Scientist: What is the target, and what is its site like?

Colleague: It is a helix-turn-helix domain-containing protein from Streptomyces. The site is a largely helical surface of leucines, valines and alanines, with charged residues and loops alongside.

Scientist: Here is the target sequence: MELNNEDDGRATPRTVLGRRLRRLREAADLSQRALADKVGYPHTYLSRVERGEQLPSQAPAEDLDTHFAT

And the starting design, a 94-residue minibinder: MSSAEKLKAILEIVAFLFFGPFFTLPGEPGISVSLEESEEEPDVYIVRIRTADGEVYTFTLSGTLSSEEKFRIIREKFREIRREYLEYLRRRAQ

A model of the two together, with the target as the first chain:
């Protein structure tokens, strides 16, 4: 598994979603750590989502059984 | 950069995180959030969540609450709305 090989500005599905989260967070004037504290998610999760390494639904899917939403 | 604009960005972040599988597929936002000030009650905001299916969910949020209380209420409301939306989708699929 290779991390960060595709982080060169390409518009992949995960990177598009990650950039959207980053822009929203910055618009709210929040650091990644401040956001993690407020929403109750690990800081590493938000960092991975923002970099396009993970989809935003993986952690919360276990709460409501929604990881199979396709 | 107003207080209302910052609150709206926070609402969009929470919606993004809680509704991810349903509207974060490539090119499809799926869910939008709007924030309005109440005409009758100062310091009260009306939050509306619109889905791509045309469902609308609404709740109010007091602007006088602490930041931590606002986040707690937003998380609880979005969790409830997500549960209702998932049930709506299940019924519609059958």
């Amino acid at each position: 598994m290779e991390l960060n090989n595709e982080d060169d500005g390409r518009a992949t599905p995960r990177t598009v979603l990650g950039r959207r989260l980053r822009r929203l967070r910055e618009a709210a004037d929040l650091s990644q750590r401040a956001l993690a504290d407020k929403v109750g998610y690990p800081h590493t999760y938000l960092s991975r989502v923002e970099r396009g390494e993970q989809l935003p639904s993986q952690a919360p899917a276990e709460d409501l059984d929604t990881h199979f939403a396709t | 950069m107003s207080s209302a604009e910052k609150l709206k960005a926070i609402l969009e972040i929470v919606a993004f995180l809680f509704f991810g599988p349903f509207f974060t597929l490539p090119g499809e936002p799926g869910i939008s959030v709007s924030l309005e000030e109440s005409e009758e009650e100062p310091d009260v905001y009306i939050v509306r969540i619109r889905t791509a299916d045309g469902e609308v969910y609404t709740f109010t949020l007091s602007g006088t609450l602490s930041s931590e209380e606002k986040f707690r209420i937003i998380r609880e409301k979005f969790r409830e709305i997500r549960r209702e939306y998932l049930e709506y989708l299940r019924r519609r699929a059958q």

How do they meet?

Colleague: Binder helix 1 lays A9, E12, I13, F16 and L17 across the site, while F71 and R75 on helix 2 meet target K38 and V39. Every structure and binding outcome here is a computational prediction, not a measurement.

Scientist: Each trial alters the template, our best binder so far. Is P21Y, in helix 1, beneficial, detrimental or neutral?

Colleague: Neutral, by prediction. Proline rests against target S57, whereas tyrosine only grazes it, so the larger ring apparently adds no useful packing.

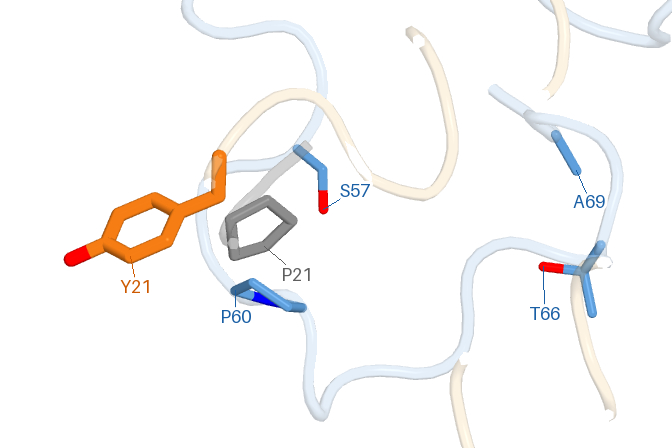
P21Y near target S57, P60, T66 and A69, with the old side chain gray, the new one orange and target residues blue. Throughout, dashed lines are the polar contacts of just the one model drawn; the text goes by what most predictions agree on, which may be fewer bonds.

Scientist: How would you categorise K77R, in helix 2?

Colleague: Affinity-neutral in the model. The swap keeps the positive charge, and neither side chain holds a target contact. Binder F16 picks up target V49, without evident benefit.

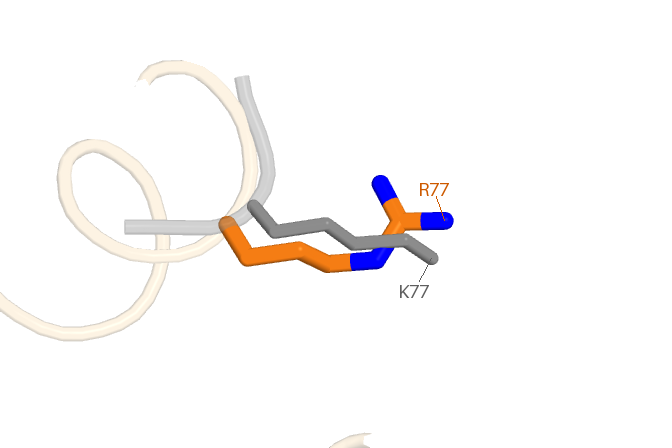
K77R, with no target residue close enough to draw.

Scientist: Suppose I claim the loop swap P26M binds better than the template.

Colleague: I disagree; predicted binding is about equal. Neither residue engages the target steadily, although binder R82 gains a hydrogen bond to the backbone of target Q58.

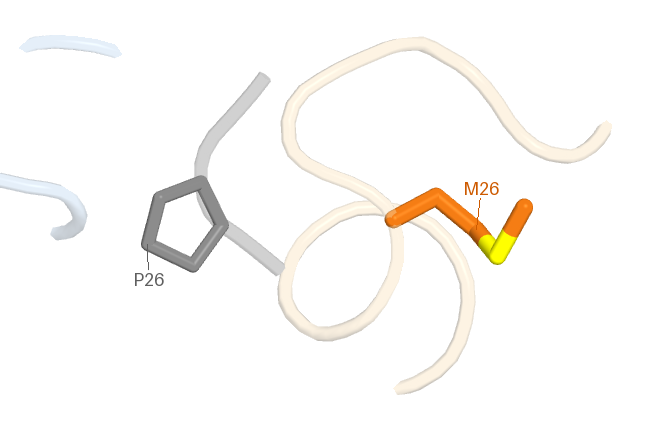
P26M, with the old binder laid onto the new pose and no target residue within drawing range.

Scientist: What label does F71V get?

Colleague: Neutral, as computed. Phenylalanine covers target L30, K38 and V39, while the shorter valine reaches only K38. The contacts don't explain why that loss is tolerated.

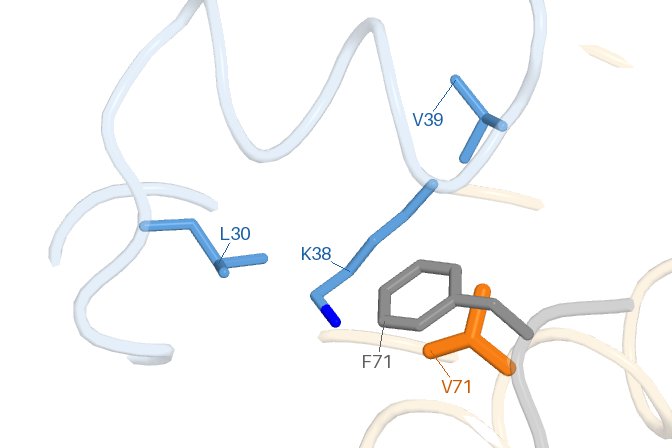
F71V beside target L30, K38 and V39.

Scientist: Which category fits F22L, in helix 1?

Colleague: Its predicted effect is affinity-neutral. One hydrophobic residue replaces another, neither with a lasting target contact. Binder L25 newly meets target V16, to little effect.

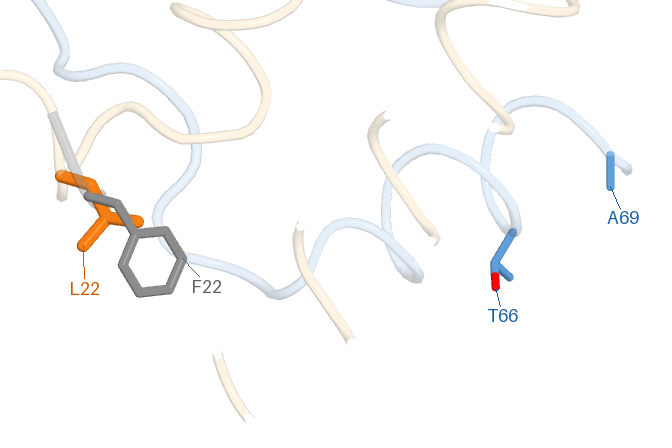
F22L with target T66 and A69.

Scientist: Would you agree that I13Q with L86Y, one swap in each helix, binds better?

Colleague: No, it is predicted to bind worse. I13 nestles among target L21, L24, R25 and L35, while binder L86 has no regular partner. A polar amide probably suits that greasy patch poorly, but the swaps come together, and the variant's placement is too uncertain to read contacts from.

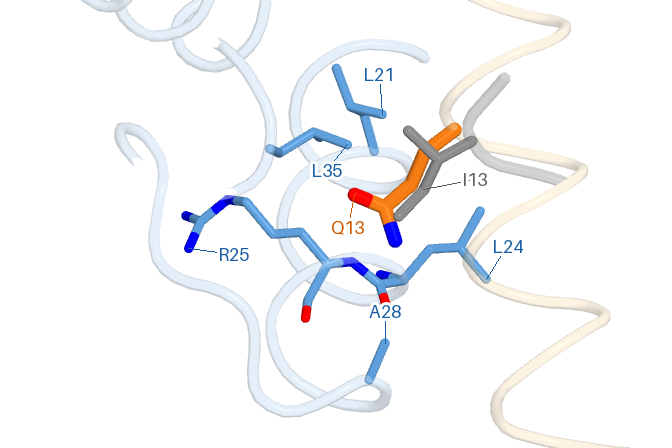
I13Q among target L21, L24, R25, A28 and L35.

Scientist: Is F16L, in helix 1, beneficial, detrimental or neutral?

Colleague: Beneficial in the prediction, so it becomes the template. Phenylalanine touches target L17, R20, L21 and P56; leucine keeps all but P56. Perhaps a smaller, branched hydrophobe fits more comfortably, though the contacts alone don't show why.

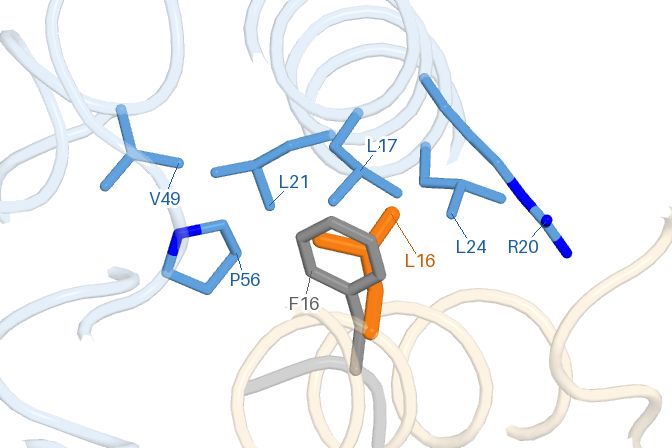
F16L with target L17, R20, L21, L24, V49 and P56.

Scientist: How do you class V14E, on the same helix?

Colleague: Affinity-reducing, the model says. Valine only brushes target V39, while glutamate presses against it, and binder R75 gains a hydrogen bond to that residue's backbone. Holding a charge against a nonpolar side chain probably costs more than those contacts return.

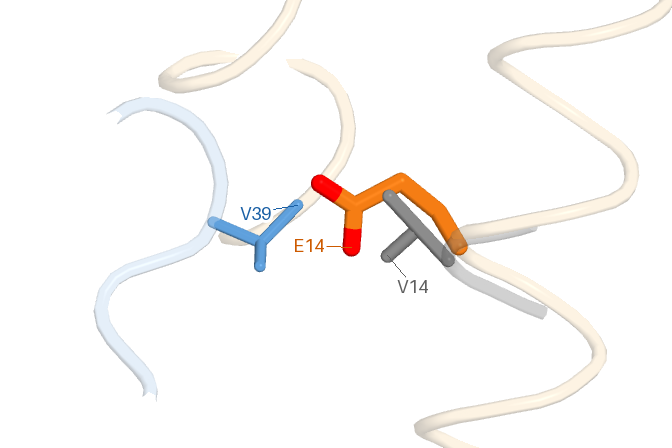
V14E next to target V39.

Scientist: My claim is that R79M, in helix 2, improves binding.

Colleague: I disagree; it is modelled as about equal. Arginine's salt bridge with target D65 gives way to methionine lying against target P60. Either the contacts offset each other or neither matters much.

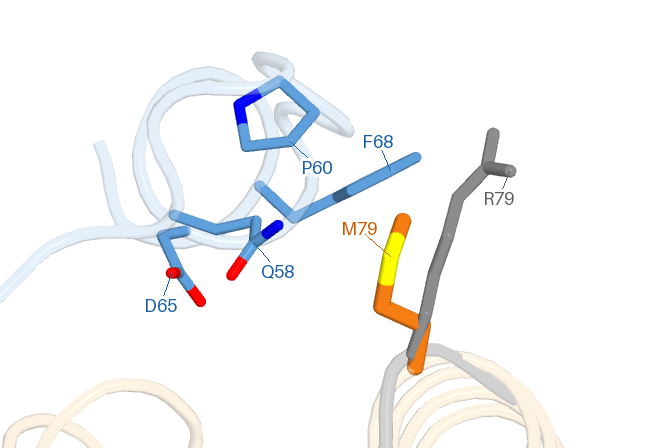
R79M with target Q58, P60, D65 and F68.

Scientist: And your label for I31G, in a loop?

Colleague: Predicted neutral. I31 hydrogen-bonds to target R20 through its backbone, whereas glycine just skims that residue. Binder L16 also reaches target P56. The isoleucine side chain seems dispensable.

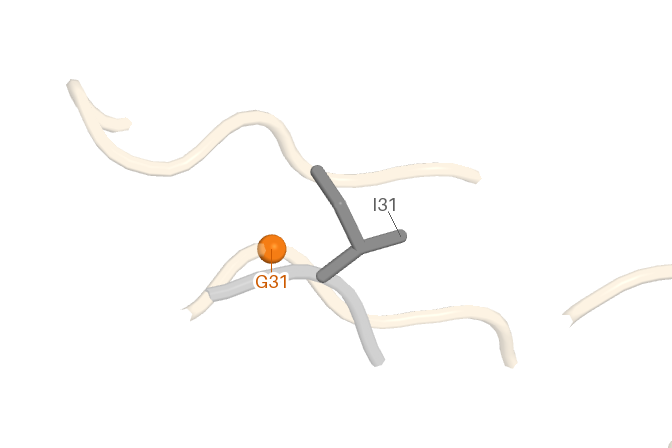
I31G, with no target residue near enough to show.

Scientist: Where does R79V fall?

Colleague: Affinity-neutral, by computation. Valine loses the salt bridge to target D65 and finds no replacement. Together with the methionine trial, that suggests the bridge contributes little, perhaps because water competes for both charges.

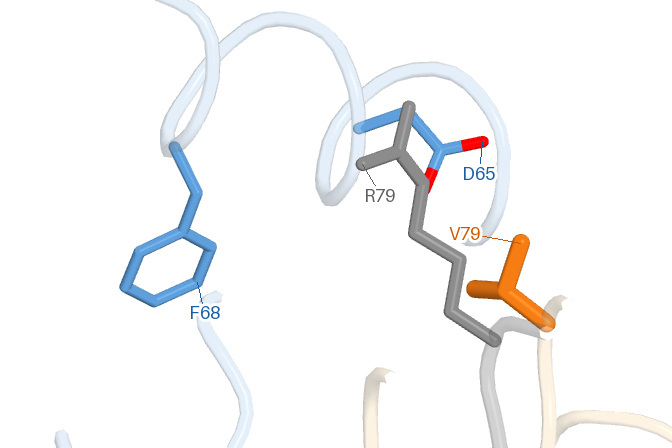
R79V near target D65 and F68.

Scientist: Agree or disagree: F71W with R82K, both in helix 2, binds better?

Colleague: Agree, it is predicted to bind far better, and both swaps enter the template. F71 was by now reaching only target K38; tryptophan spans L30, L35, K38 and V39. Binder residue 82 stays peripheral, trading glancing contacts with target S57, Q58 and A61 for one with A59. Binder L16 also gains target P56, and binder F23 gains target R20. The broad indole covering nonpolar surface is a plausible cause, but neither swap is tested alone.

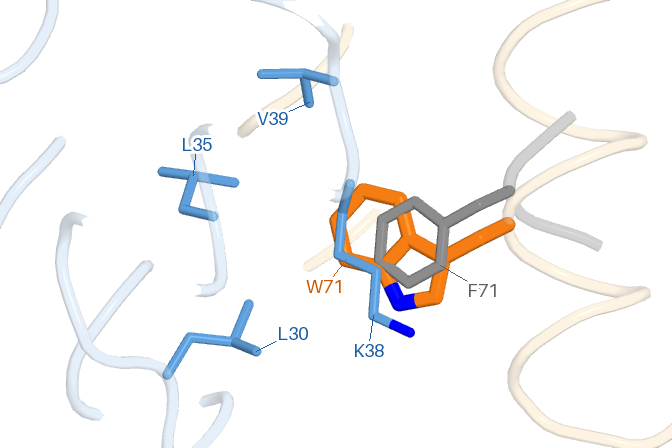
F71W with target L30, L35, K38 and V39.

Scientist: What label goes on M1S, at the binder's N-terminus?

Colleague: Beneficial, as modelled, and it is carried forward. Methionine and serine both make only a faint contact with target A27, and binder L16 loses target L17. The contacts leave this gain unexplained.

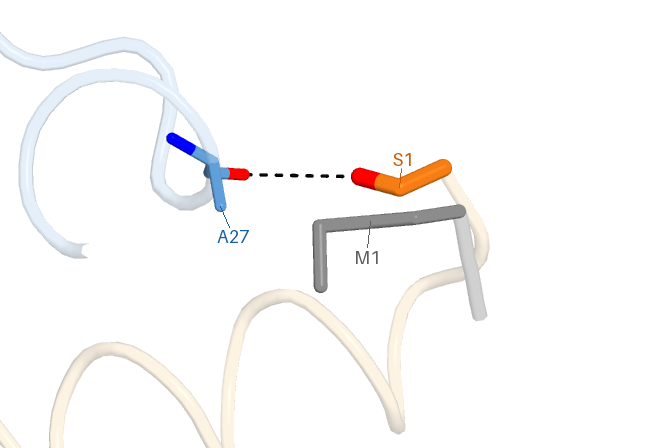
M1S near target A27.

Scientist: How would you categorise F22Y with P26T?

Colleague: Affinity-neutral in the prediction. Tyrosine reaches target P60 where phenylalanine had no partner, but threonine gives up the contact proline now makes with target V16. Binder E68 gains a salt bridge with target K38, while binder L16 and L25 lose target P56 and V16, respectively. These changes may cancel.

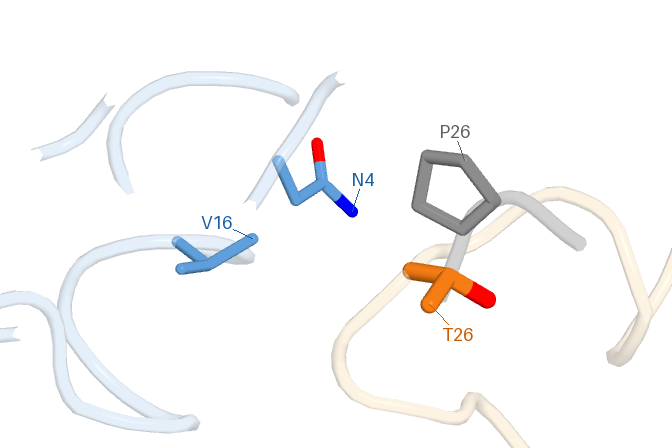
P26T with target N4 and V16.

Scientist: Say I claim K6D with L17F, both in helix 1, binds better.

Colleague: I disagree; predicted binding is far worse. Lysine lightly touches target A27, A28 and D29, and aspartate lets go. Phenylalanine keeps leucine's partners, target V39, Y41 and L46, and adds Y45. But the binder shifts, and its I13, L16 and P21 lose target R25, P56 and S57, respectively. The ring may be too bulky, or target D29 may repel the aspartate; this trial can't separate them.

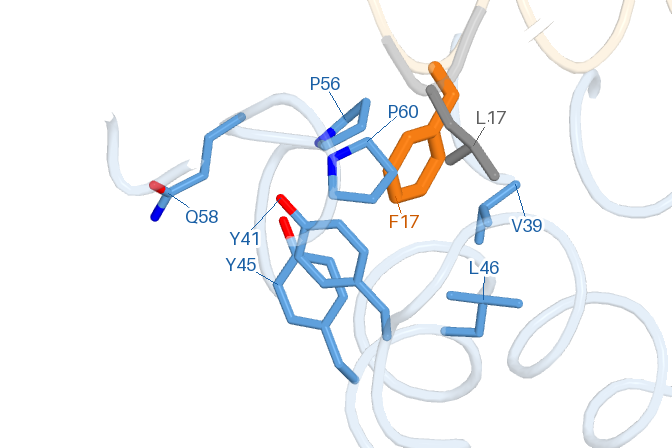
L17F with target V39, Y41, Y45, L46, P56, Q58 and P60.

Scientist: Is F18M, in helix 1, beneficial, detrimental or neutral?

Colleague: Neutral, the model predicts. Phenylalanine leans on target Y41, while methionine merely grazes target L64. Binder L25 takes over from F23 in touching target L17. The ring seems replaceable by another hydrophobic side chain.

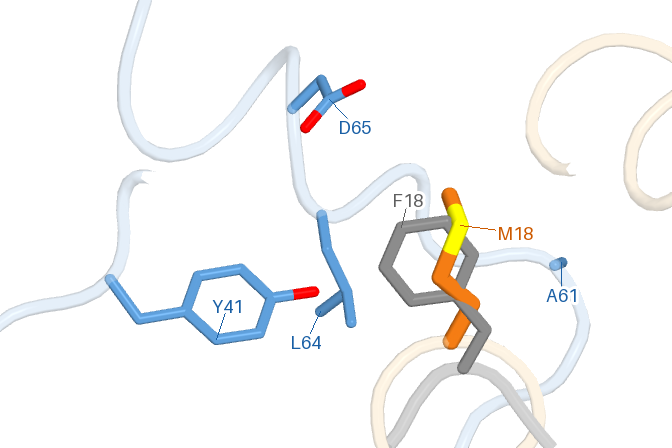
F18M with target Y41, A61, L64 and D65.

Scientist: And the category for F18D?

Colleague: Affinity-reducing, as computed. Aspartate replaces the packing against target Y41 with a hydrogen bond. Binder E12 loses its salt bridge to target R20, and binder R75 moves its hydrogen bond from target K38's backbone to V39's. Since methionine is tolerated, introducing a charge is a likelier problem than losing the ring.

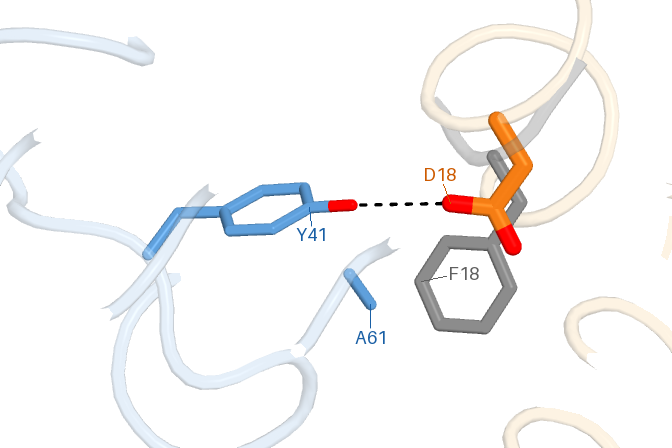
F18D beside target Y41 and A61.

Scientist: Do you agree that A9T with W71D binds better?

Colleague: No, it is expected to bind worse. Alanine sits against target A27 and A28, threonine against L24 and A28. Aspartate forms a salt bridge with target K38 but abandons tryptophan's contacts with L30 and V39. Binder I10 and S67 also engage that lysine, yet binder I13, L16 and P21 lose target R25, P56 and S57, respectively. Charge pairing may be a poor substitute for nonpolar cover, though threonine's bulk could also be responsible.

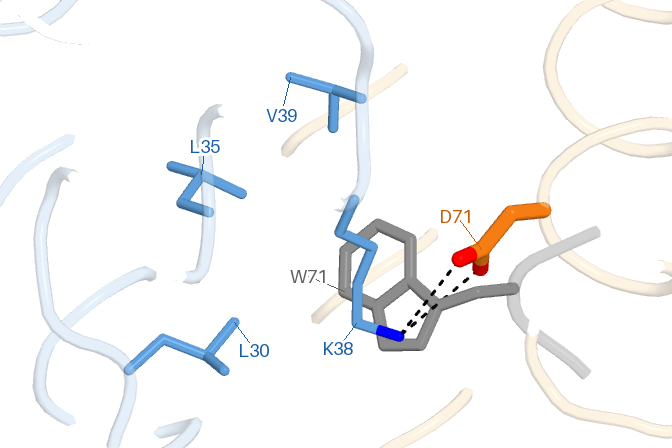
W71D with target L30, L35, K38 and V39.

Scientist: Which label suits the loop swap T24A?

Colleague: Neutral, by prediction. Neither residue holds the target in this template, so trimming the side chain probably matters little. Binder L16 regains target L17, while binder L25 loses target V16.

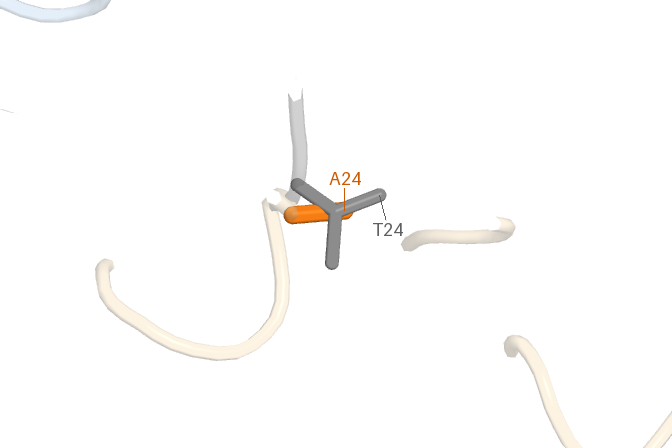
T24A, with no target residue close enough to appear.

Scientist: Which design is best overall?

Colleague: The one carrying M1S, F16L, F71W and R82K. It has a confidently modelled interface and is predicted to bind far better than the start.

Its sequence is: SSSAEKLKAILEIVALLFFGPFFTLPGEPGISVSLEESEEEPDVYIVRIRTADGEVYTFTLSGTLSSEEKWRIIREKFREIKREYLEYLRRRAQ

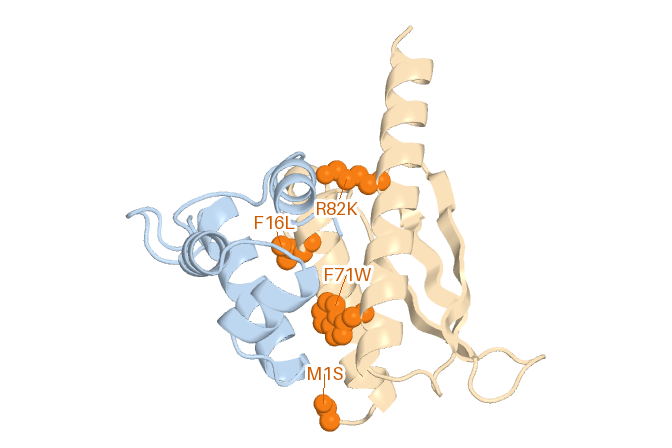
The whole final complex, target pale blue and binder pale orange, with side chains that differ from the start as orange spheres.

Scientist: So what does this target want from a binder?

Colleague: The predictions favor a well-fitted hydrophobic face on helix 1: small A9 against target A27 and A28, I13 among target L21, L24 and L35, leucine rather than phenylalanine at 16 beside target R20 and L21, and L17 against target V39, Y41 and L46. On helix 2 they favor tryptophan at 71, over target L30, K38 and V39. The evidence for 9, 13, 17 and 71 rests mainly on paired swaps.

Binder E12 and R75 add polar links to target R20 and the K38 backbone, though neither is tested directly. Position 79 and the loop positions 24, 26 and 31 tolerate the swaps tried.

The predictions argue against acidic residues at binder 14 and 18 and, less certainly, against aspartate at 6 or 71, a polar residue at 13, or extra bulk at 9 or 17. Here they favor a snug nonpolar fit over an added hydrogen bond or salt bridge.